The target was a bacterial protein-tyrosine-phosphatase.

Target sequence: MKKILFVCHGNICRSAMAEFIMKDLVKKEGMEDQFYIESAATSTEEIGNDIYPPAKQKLREKGVPFTRHYARQVTKKDYKLFDVILLMDANNQRNIKHIIPNNPDHKIHLLLDGKNIADPWYTDDFETAYQDILKGCQTWLDRLVWEK

Starting antibody Fv, numbered sequentially along each chain: VH: QVQLQQSDAELVKPGASVKISCKASGYTFSGYYIHWAKQKPEQGLEWIGYIALFRDKIKYNEKFKGKATLTADKSSSTAYMQLNSLTSEDSAVYFCKRNGKGHWGQGTTLTVSS VL: DIQMTQSPASLSVSVGETVTITCRASENIFNELAWYQQKQGKSPQLLVYAADNLMDGVPSRFSGSGSGTQYSLKINSLQSEDFGSYYCQHLSRYPYTFGGGTRLEIK

Predicted structure:
């Protein structure tokens, strides 16, 4: 069982999209029972809230199923629970340190190596966010299937 | 294509109330936040609050609780802000704004004068 | 409430000069800071979000930086269209307060 946590600022756009995109990918590969996938926020402003409607619309357009989501903040216990914690941008990297100050097991990474996934809350560009998230999810699924 | 059209300038007396409208077009109104801001020349911008139409949630800056009331009519794609018990300190330009790239209303000037 | 202190309040400069505008927050805002440009009689326009992310269509002569409580907007080689007012706003926690603004005028 591989346990994946996606993290962004609010957990209503990028990390929520990533959660459901990855769930869809593992289901299509017949590996649904081998993965535990959640998402969380670095902030508290959206706690309890569902996926942002434009993000839902993008997921529907791409045929990605999703369920009622409850935004939550990342916790220190998440570091122990999850095998991999995948962040959307450099600001997430900076801010997660206020909750999880150390990364001794090298679990915390950017979803897309060397690149920020732009925040569609500001850019209004859910297509680019979707494509970047999908690319990152595909890369990480390949990595996690291969142990070495 | 996204447009936010605000109601015309208002000249009102102290103690009155005013209701500023913000009519949206070019997008799905109920899927976004509408924020409101106040601008005075010497004091700059102040955030008043938002209404999140897709979850029927309203947040106020504590400074504006009791002063401002945010509502919306989804059938007409219009957000409203009512300002009560007006004083000269309420004289300002008021903006509505949708989340995302550069989508502000044009502003509504309110003048409170005896 | 988080207090945002913006400086300078006004600045007189020439085309081609480099300008730095600063915002200081009363507590850590975790890089949740936006910069806006406002032309006379117009609505504000978002330039930078999350301290250092430049919006599409904003010229590369603009850049944002900072962390913790101190943030800056830098404009290299000012152009005539850059004159106007600039505001910072934090979006770290409720309420989302603005800095006092900087009026950038042609010398």
């Amino acid at each position: 069982m591989k346990k994946i946590l996606f993290v962004c600022h609010g957990n209503i756009c990028r990390s929520a999209m990533a959660e459901f995109i990855m769930k869809d990918l593992v289901k299509k590969e017949g590996m649904e029972d081998q993965f535990y996938i959640e998402s969380a926020a670095t902030s508290t402003e959206e706690i309890g809230n569902d996926i942002y409607p434009p993000a839902k619309q993008k997921l529907r357009e791409k045929g990605v199923p999703f369920t009622r989501h409850y935004a939550r903040q990342v916790t220190k216990k998440d570091y122990k629970l999850f095998d991999v914690i995948l962040l959307m941008d450099a600001n997430n990297q900076r801010n997660i340190k206020h909750i999880i100050p150390n990364n001794p097991d090298h679990k915390i990474h950017l979803l897309l190596d060397g690149k920020n996934i732009a925040d569609p809350w500001y850019t209004d560009d859910f297509e680019t966010a979707y494509q970047d998230i999908l690319k990152g999810c595909q890369t990480w699924l390949d990595r996690l299937v291969w142990e070495k | 294509q996204v447009q936010l059209q605000q109601s015309d300038a208002e000249l009102v007396k102290p103690g009155a109330s005013v209701k500023i409208s913000c009519k949206a077009s070019g997008y799905t109104f109920s899927g976004y936040y509408i924020h409101w801001a106040k601008q005075k020349p010497e004091q700059g911008l102040e955030w008043i609050g938002y209404i999140a139409l897709f979850r029927d949630k309203i947040k106020y800056n504590e400074k504006f609780k009791g002063k401002a009331t945010l509502t919306a009519d989804k059938s007409s794609s219009t957000a409203y802000m009512q300002l009560n018990s007006l004083t000269s300190e309420d004289s300002a330009v008021y903006f509505c704004k949708r989340n995302g790239k550069g989508h502000w209303g044009q502003g509504t000037t309110l003048t409170v004068s005896s | 409430d988080i207090q945002m202190t913006q400086s300078p309040a006004s600045l007189s400069v020439s085309v081609g000069e480099t300008v730095t505008i600063t915002c200081r927050a009363s507590e850590n805002i975790f890089n949740e800071l936006a910069w806006y440009q406002q032309k006379q009689g117009k609505s504000p326009q978002l330039l930078v979000y999350a301290a250092d992310n430049l919006m599409d269509g904003v010229p590369s002569r603009f850049s944002g930086s900072g962390s913790g409580t101190q943030y800056s907007l830098k404009i290299n080689s000012l152009q005539s269209e850059d004159f106007g007012s600039y505001y910072c706003q934090h979006l770290s926690r409720y309420p989302y307060t603005f800095g006092g603004g900087t009026r950038l005028e042609i010398k």

All structures and binding effects here were predicted by a model, and none is an experimental finding.

Changing L:Tyr94 to Asn in the starting design left predicted binding about the same (H: and L: mark the binder's heavy and light chains, and target residues have no prefix). This CDR-L3 tyrosine had only grazed Glu45, and the asparagine found no lasting partner. Elsewhere, L:Leu91 settled against Tyr122, while H:Gly100 lost its backbone hydrogen bond with Trp121. The starting design remained the running best.

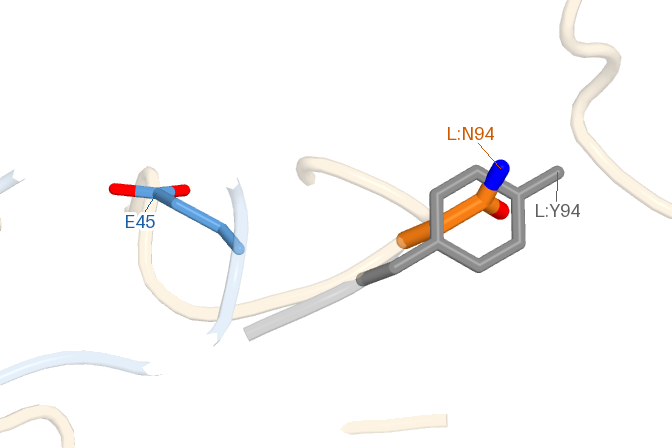
L:Tyr94 to Asn near Glu45, with the old side chain gray, the new one orange and the target residue blue. The close-ups each come from a single predicted structure, whose polar contacts are dashed; some don't hold up in repeat predictions, and the text doesn't count them.

Predicted binding after H:Gly31 to Asp was better than that of the running best. The CDR-H1 glycine had skimmed Tyr52, Pro53 and Pro54, whereas the aspartate rested against Pro53. No salt bridge appeared, so the benefit probably came from filling space more than from charge. The edit was kept, despite the loss of the H:Tyr33 hydrogen bond to Glu46 and of L:Phe30 packing against Asn95.

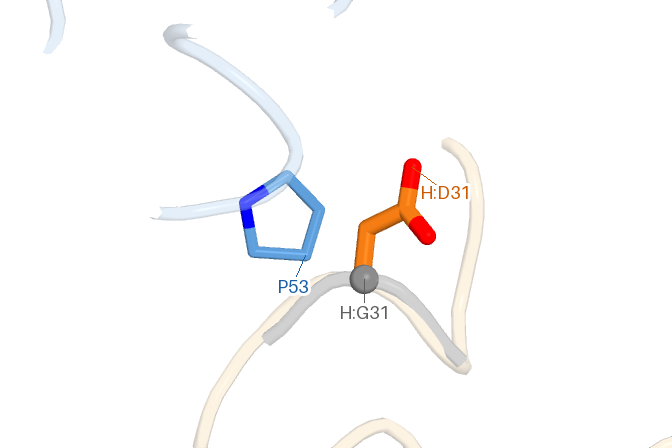
H:Gly31 to Asp beside target Pro53.

The design with H:Lys101 to Gly and L:Asp52 to Ser had a modelled grip no tighter or looser than before. In CDR-H3, H:101 bonded to Tyr122 backbone to backbone, which glycine could also do. The CDR-L2 serine gave up a salt bridge with Arg94. Other contacts shifted both ways, with H:Tyr32 engaging Asp124 as H:His103 let go of it, for example. Neither edit was kept.

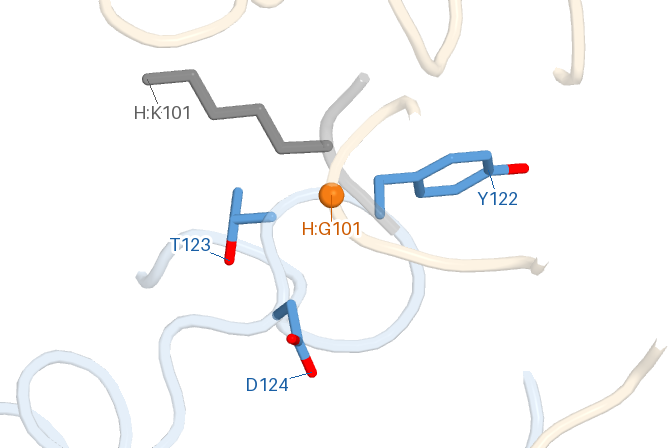
H:Lys101 to Gly with target Tyr122, Thr123 and Asp124.

With H:Tyr32 to Met, H:Asn99 to Phe, L:Glu32 to Ala and L:Tyr96 to Asn, the computed complex seemed far more loosely bound. The model could not place this binder reliably, leaving only the old contacts to go on. H:Tyr32 had covered Pro54, H:Asn99 had hydrogen-bonded to Tyr52 and leaned on Trp121, L:Glu32 had bonded to His9 and Asn91, and L:Tyr96 had brushed Glu45. No single edit could be blamed.

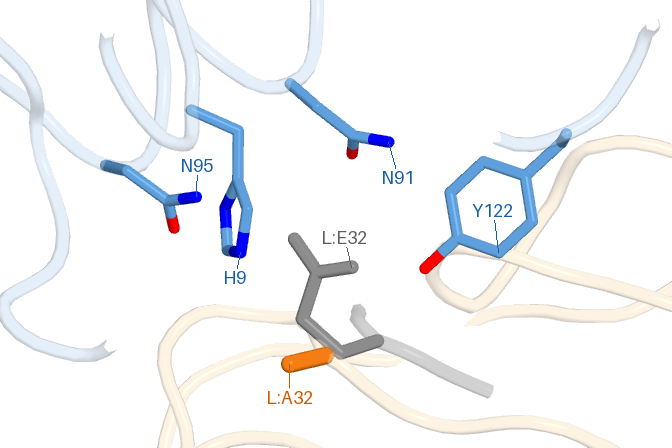
L:Glu32 to Ala with target His9, Asn91, Asn95 and Tyr122.

H:Arg55 to Lys, compared with the running best, produced equivalent predicted binding. Lysine preserved the positive charge in CDR-H2 and the salt bridge with Glu46. It dropped arginine's hydrogen bond and packing with Asn49, while H:Tyr33 regained its bond to Glu46. That looked like an even trade, and the arginine stayed.

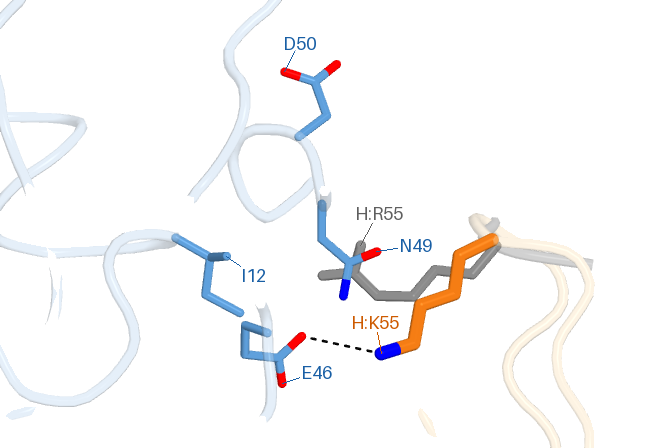
H:Arg55 to Lys with target Ile12, Glu46, Asn49 and Asp50.

When H:Tyr33 to Ser and L:Tyr96 to Leu were introduced, predicted binding weakened sharply, and no trustworthy bound structure emerged. The CDR-H1 tyrosine had lain against Tyr52 and Trp121, an aromatic surface that serine is too small to cover. Since L:Tyr96 hardly reached Glu45, the heavy-chain edit was the likelier cause, though it was not tested alone.

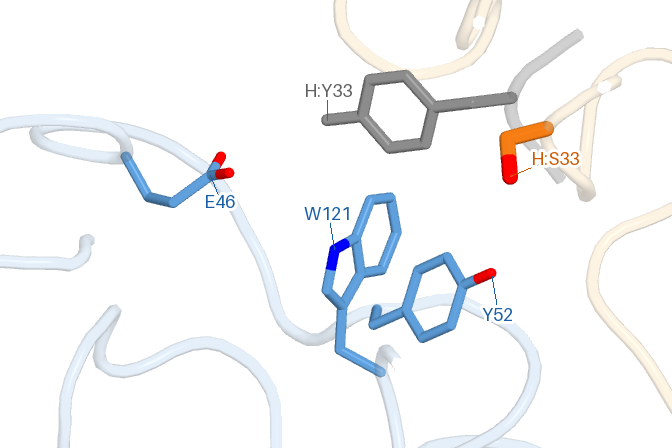
H:Tyr33 to Ser with target Glu46, Tyr52 and Trp121.

After L:Phe30 to Leu and L:Tyr49 to His, computed binding was worse than that of the running best. The CDR-L1 leucine retained the backbone hydrogen bond to Asn95 and packed against Asn95 and His98. The framework tyrosine had spanned Asp119, Tyr122 and Thr123 and bonded to the Asp119 backbone, but histidine reached only Tyr122. That smaller footprint may have been the cost, along with a lost bond between L:Glu32 and Asn91.

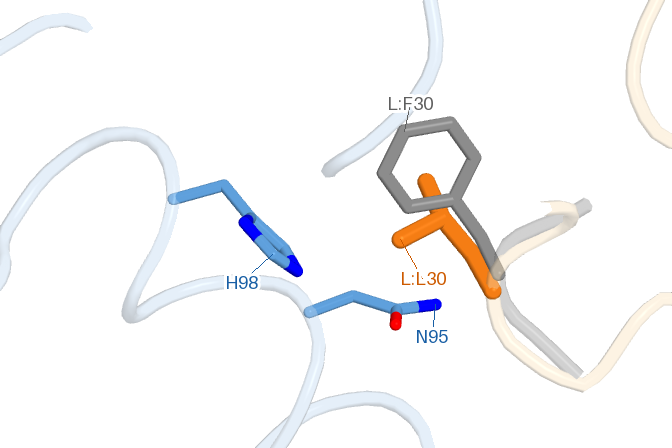
L:Phe30 to Leu with target Asn95 and His98.

The design pairing H:Gly100 to Leu with L:Tyr96 to Arg had a looser predicted grip than before. Leucine added packing against Trp121 and Tyr122, and arginine formed a salt bridge with Glu45. However, the glycine's backbone hydrogen bond with Trp121 disappeared, as did the bond from H:His103 to Asp124. The added bulk may have disturbed how CDR-H3 sat, although a cost from the arginine could not be excluded.

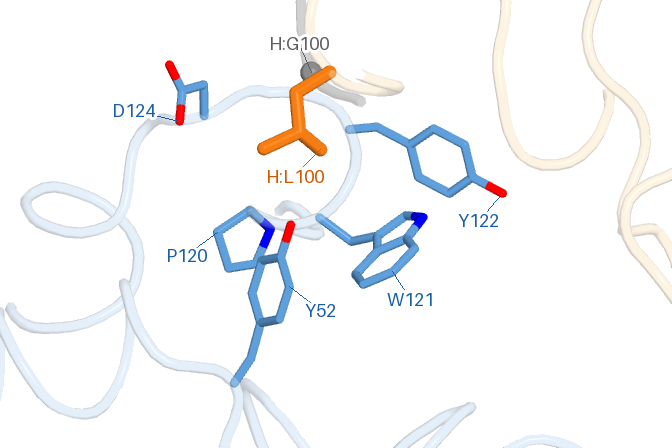
H:Gly100 to Leu with target Tyr52, Pro120, Trp121, Tyr122 and Asp124.

With H:Tyr32 to Thr, H:Tyr33 to Lys, H:His103 to Asn and L:Leu91 to Gln, the modelled complex seemed much more loosely bound, and its arrangement was uncertain. The edits removed the rings that had covered Pro54, Tyr52 and Trp121, the histidine bonded to Asp124, and a leucine in glancing contact with Glu45 and Tyr122. Lost aromatic packing was again a plausible explanation.

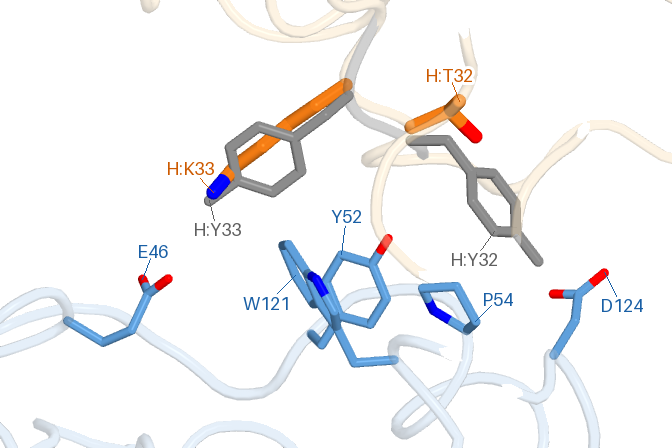
H:Tyr33 to Lys and H:Tyr32 to Thr, overlaid on the earlier pose, with target Glu46, Tyr52, Pro54, Trp121 and Asp124.

H:Tyr32 to Asp plus H:Phe54 to Leu produced far looser predicted binding than the running best. H:Tyr32 had rested on Pro54, and the CDR-H2 phenylalanine on Tyr52 and Pro53. Aromatic faces pair well with proline rings, and a carboxylate and a smaller aliphatic group were presumably poor substitutes. The new complex was too uncertain to show which edit mattered more.

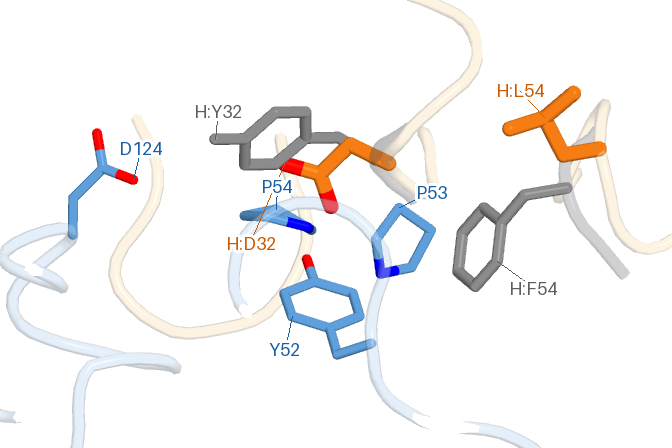
H:Tyr32 to Asp and H:Phe54 to Leu, overlaid on the earlier pose, with target Tyr52, Pro53, Pro54 and Asp124.

Introducing H:Arg55 to Tyr and L:Asn31 to Ser improved predicted binding. The tyrosine gave up the Glu46 salt bridge but lay along Asn49, Asp50 and Tyr52, hydrogen-bonding to the Asp50 backbone. H:Tyr33 bonded to Glu46, H:Lys57 to Asn49 and the H:Lys101 backbone to Asp124, while H:Phe54 came off Tyr52. The CDR-L1 serine loosened the contact with Arg94, so the tyrosine seemed the likelier contributor, though nothing isolated it. Both edits were carried forward.

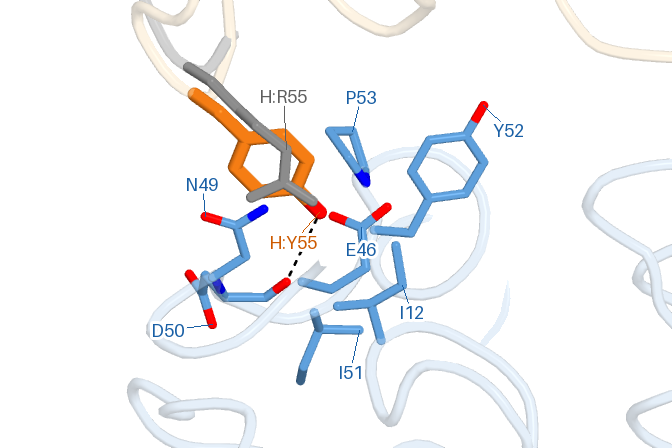
H:Arg55 to Tyr with target Glu46, Asn49, Asp50, Tyr52 and their neighbors.

Modelled binding after H:Asp31 to Trp, L:Ser31 to Asn, L:Glu32 to Met and L:Asp52 to Ser was better than that of the running best. The broad tryptophan ring extended the Pro53 contact to Pro54 and Gln57, and the restored asparagine packed against Asn91 and Arg94. Methionine stayed against His9 without glutamate's hydrogen bonds to His9 and Asn91. Serine shed a faint Arg94 contact, and H:His103 lost its bond to Asp124. Wider packing apparently outweighed these losses, and all four edits were kept as a group.

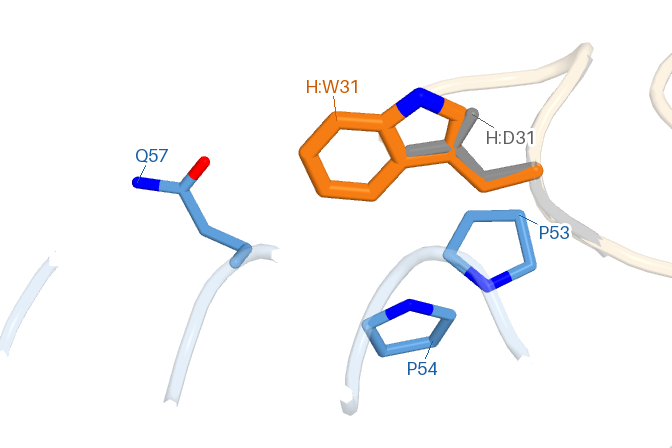
H:Asp31 to Trp with target Pro53, Pro54 and Gln57.

The design carrying H:Arg98 to Gly and H:Gly100 to Trp was predicted to grip more loosely than before. It lost the arginine's salt bridge with Asp124 and the H:Lys101 backbone bond to the same residue. New tryptophan packing against Trp121 and Tyr122 did not compensate. Releasing Asp124, crowding CDR-H3, or both could have been responsible.

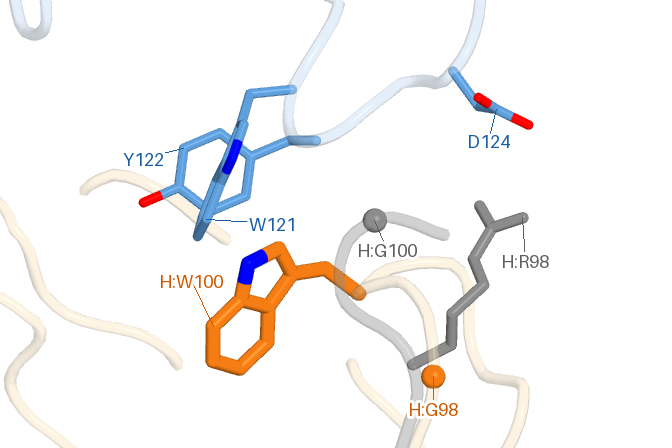
H:Gly100 to Trp and H:Arg98 to Gly with target Trp121, Tyr122 and Asp124.

With L:Tyr96 to His, the computed complex seemed just as tightly bound. Histidine turned a marginal CDR-L3 contact with Glu45 into a hydrogen bond, but H:Tyr55 no longer packed against Tyr52, nor L:Leu91 against Tyr122. The changes may have cancelled out, and the edit was not kept.

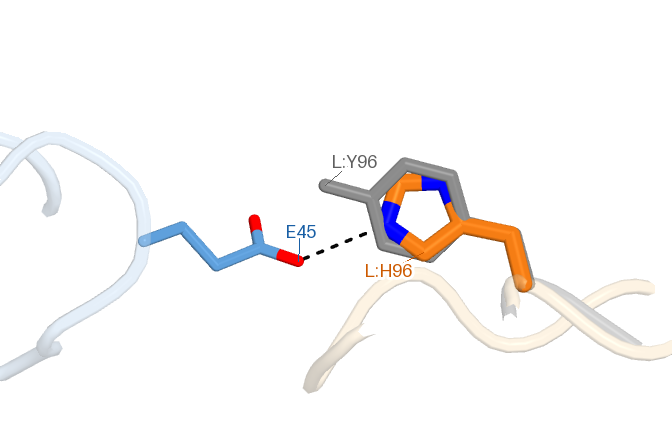
L:Tyr96 to His beside target Glu45.

L:Ser92 to Ala, compared with the running best, gave equivalent predicted binding. Either side chain at this CDR-L3 position scarcely reached Glu45, so the hydroxyl seemed to contribute little. The serine stayed.

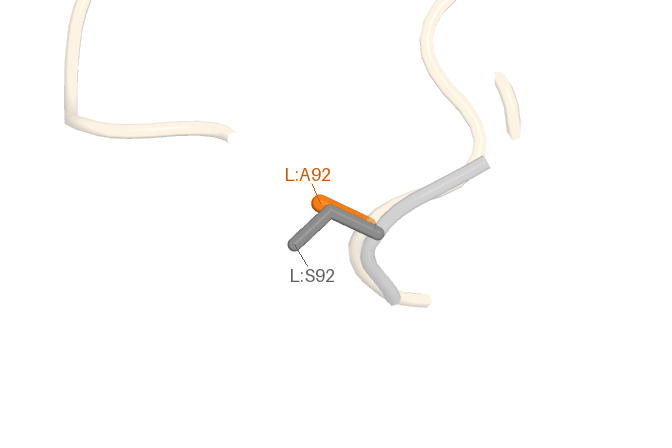
L:Ser92 to Ala, with no target residue close enough to be drawn.

The overall best design differed from the start by H:Gly31 to Trp, H:Arg55 to Tyr, L:Glu32 to Met and L:Asp52 to Ser. It was predicted to bind far better than the starting Fv, with a confidently modelled interface.

Its sequence: VH: QVQLQQSDAELVKPGASVKISCKASGYTFSWYYIHWAKQKPEQGLEWIGYIALFYDKIKYNEKFKGKATLTADKSSSTAYMQLNSLTSEDSAVYFCKRNGKGHWGQGTTLTVSS VL: DIQMTQSPASLSVSVGETVTITCRASENIFNMLAWYQQKQGKSPQLLVYAASNLMDGVPSRFSGSGSGTQYSLKINSLQSEDFGSYYCQHLSRYPYTFGGGTRLEIK

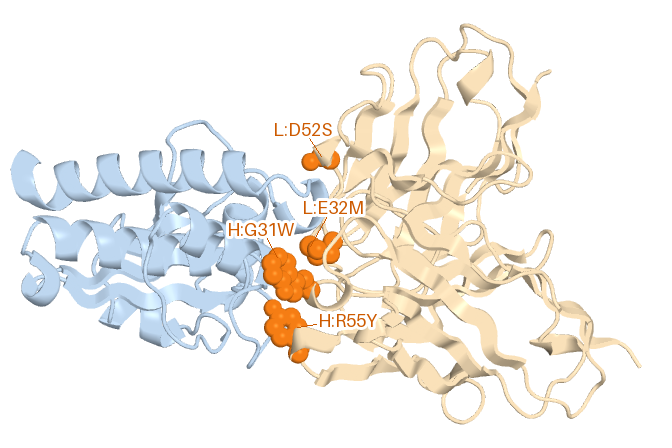
The whole final complex, with the target pale blue, the binder pale orange and the side chains that differ from the start as orange spheres.

Overall, the predictions favored aromatic heavy-chain coverage of the target from Asn49 to Gln57 and at Trp121. That meant H:Trp31, H:Tyr32 and H:Phe54 around the prolines, H:Tyr33 against Trp121 with a hydrogen bond to Glu46, and H:Tyr55 along the Asn49 to Tyr52 loop. In CDR-H3, they favored keeping a positive H:Arg98 opposite Asp124, a polar H:Asn99 bonded to Tyr52, a small H:Gly100, and the H:101 backbone paired with Tyr122. On the light chain, the best design used a broad ring at L:Tyr49 against Tyr122 and Thr123, hydrophobic L:Phe30 and L:Met32 against His98 and His9 respectively, and the L:Asn31 amide beside Asn91 and Arg94.

The predictions argued most strongly against designs that stripped the ring from H:Tyr32 or H:Tyr33, and also against those that put bulk at H:100 or shrank L:Phe30 and L:Tyr49. All of these edits came in combinations, so their individual costs remained inferences. Designs that added polar contacts from CDR-L3 to Glu45 brought no predicted gain.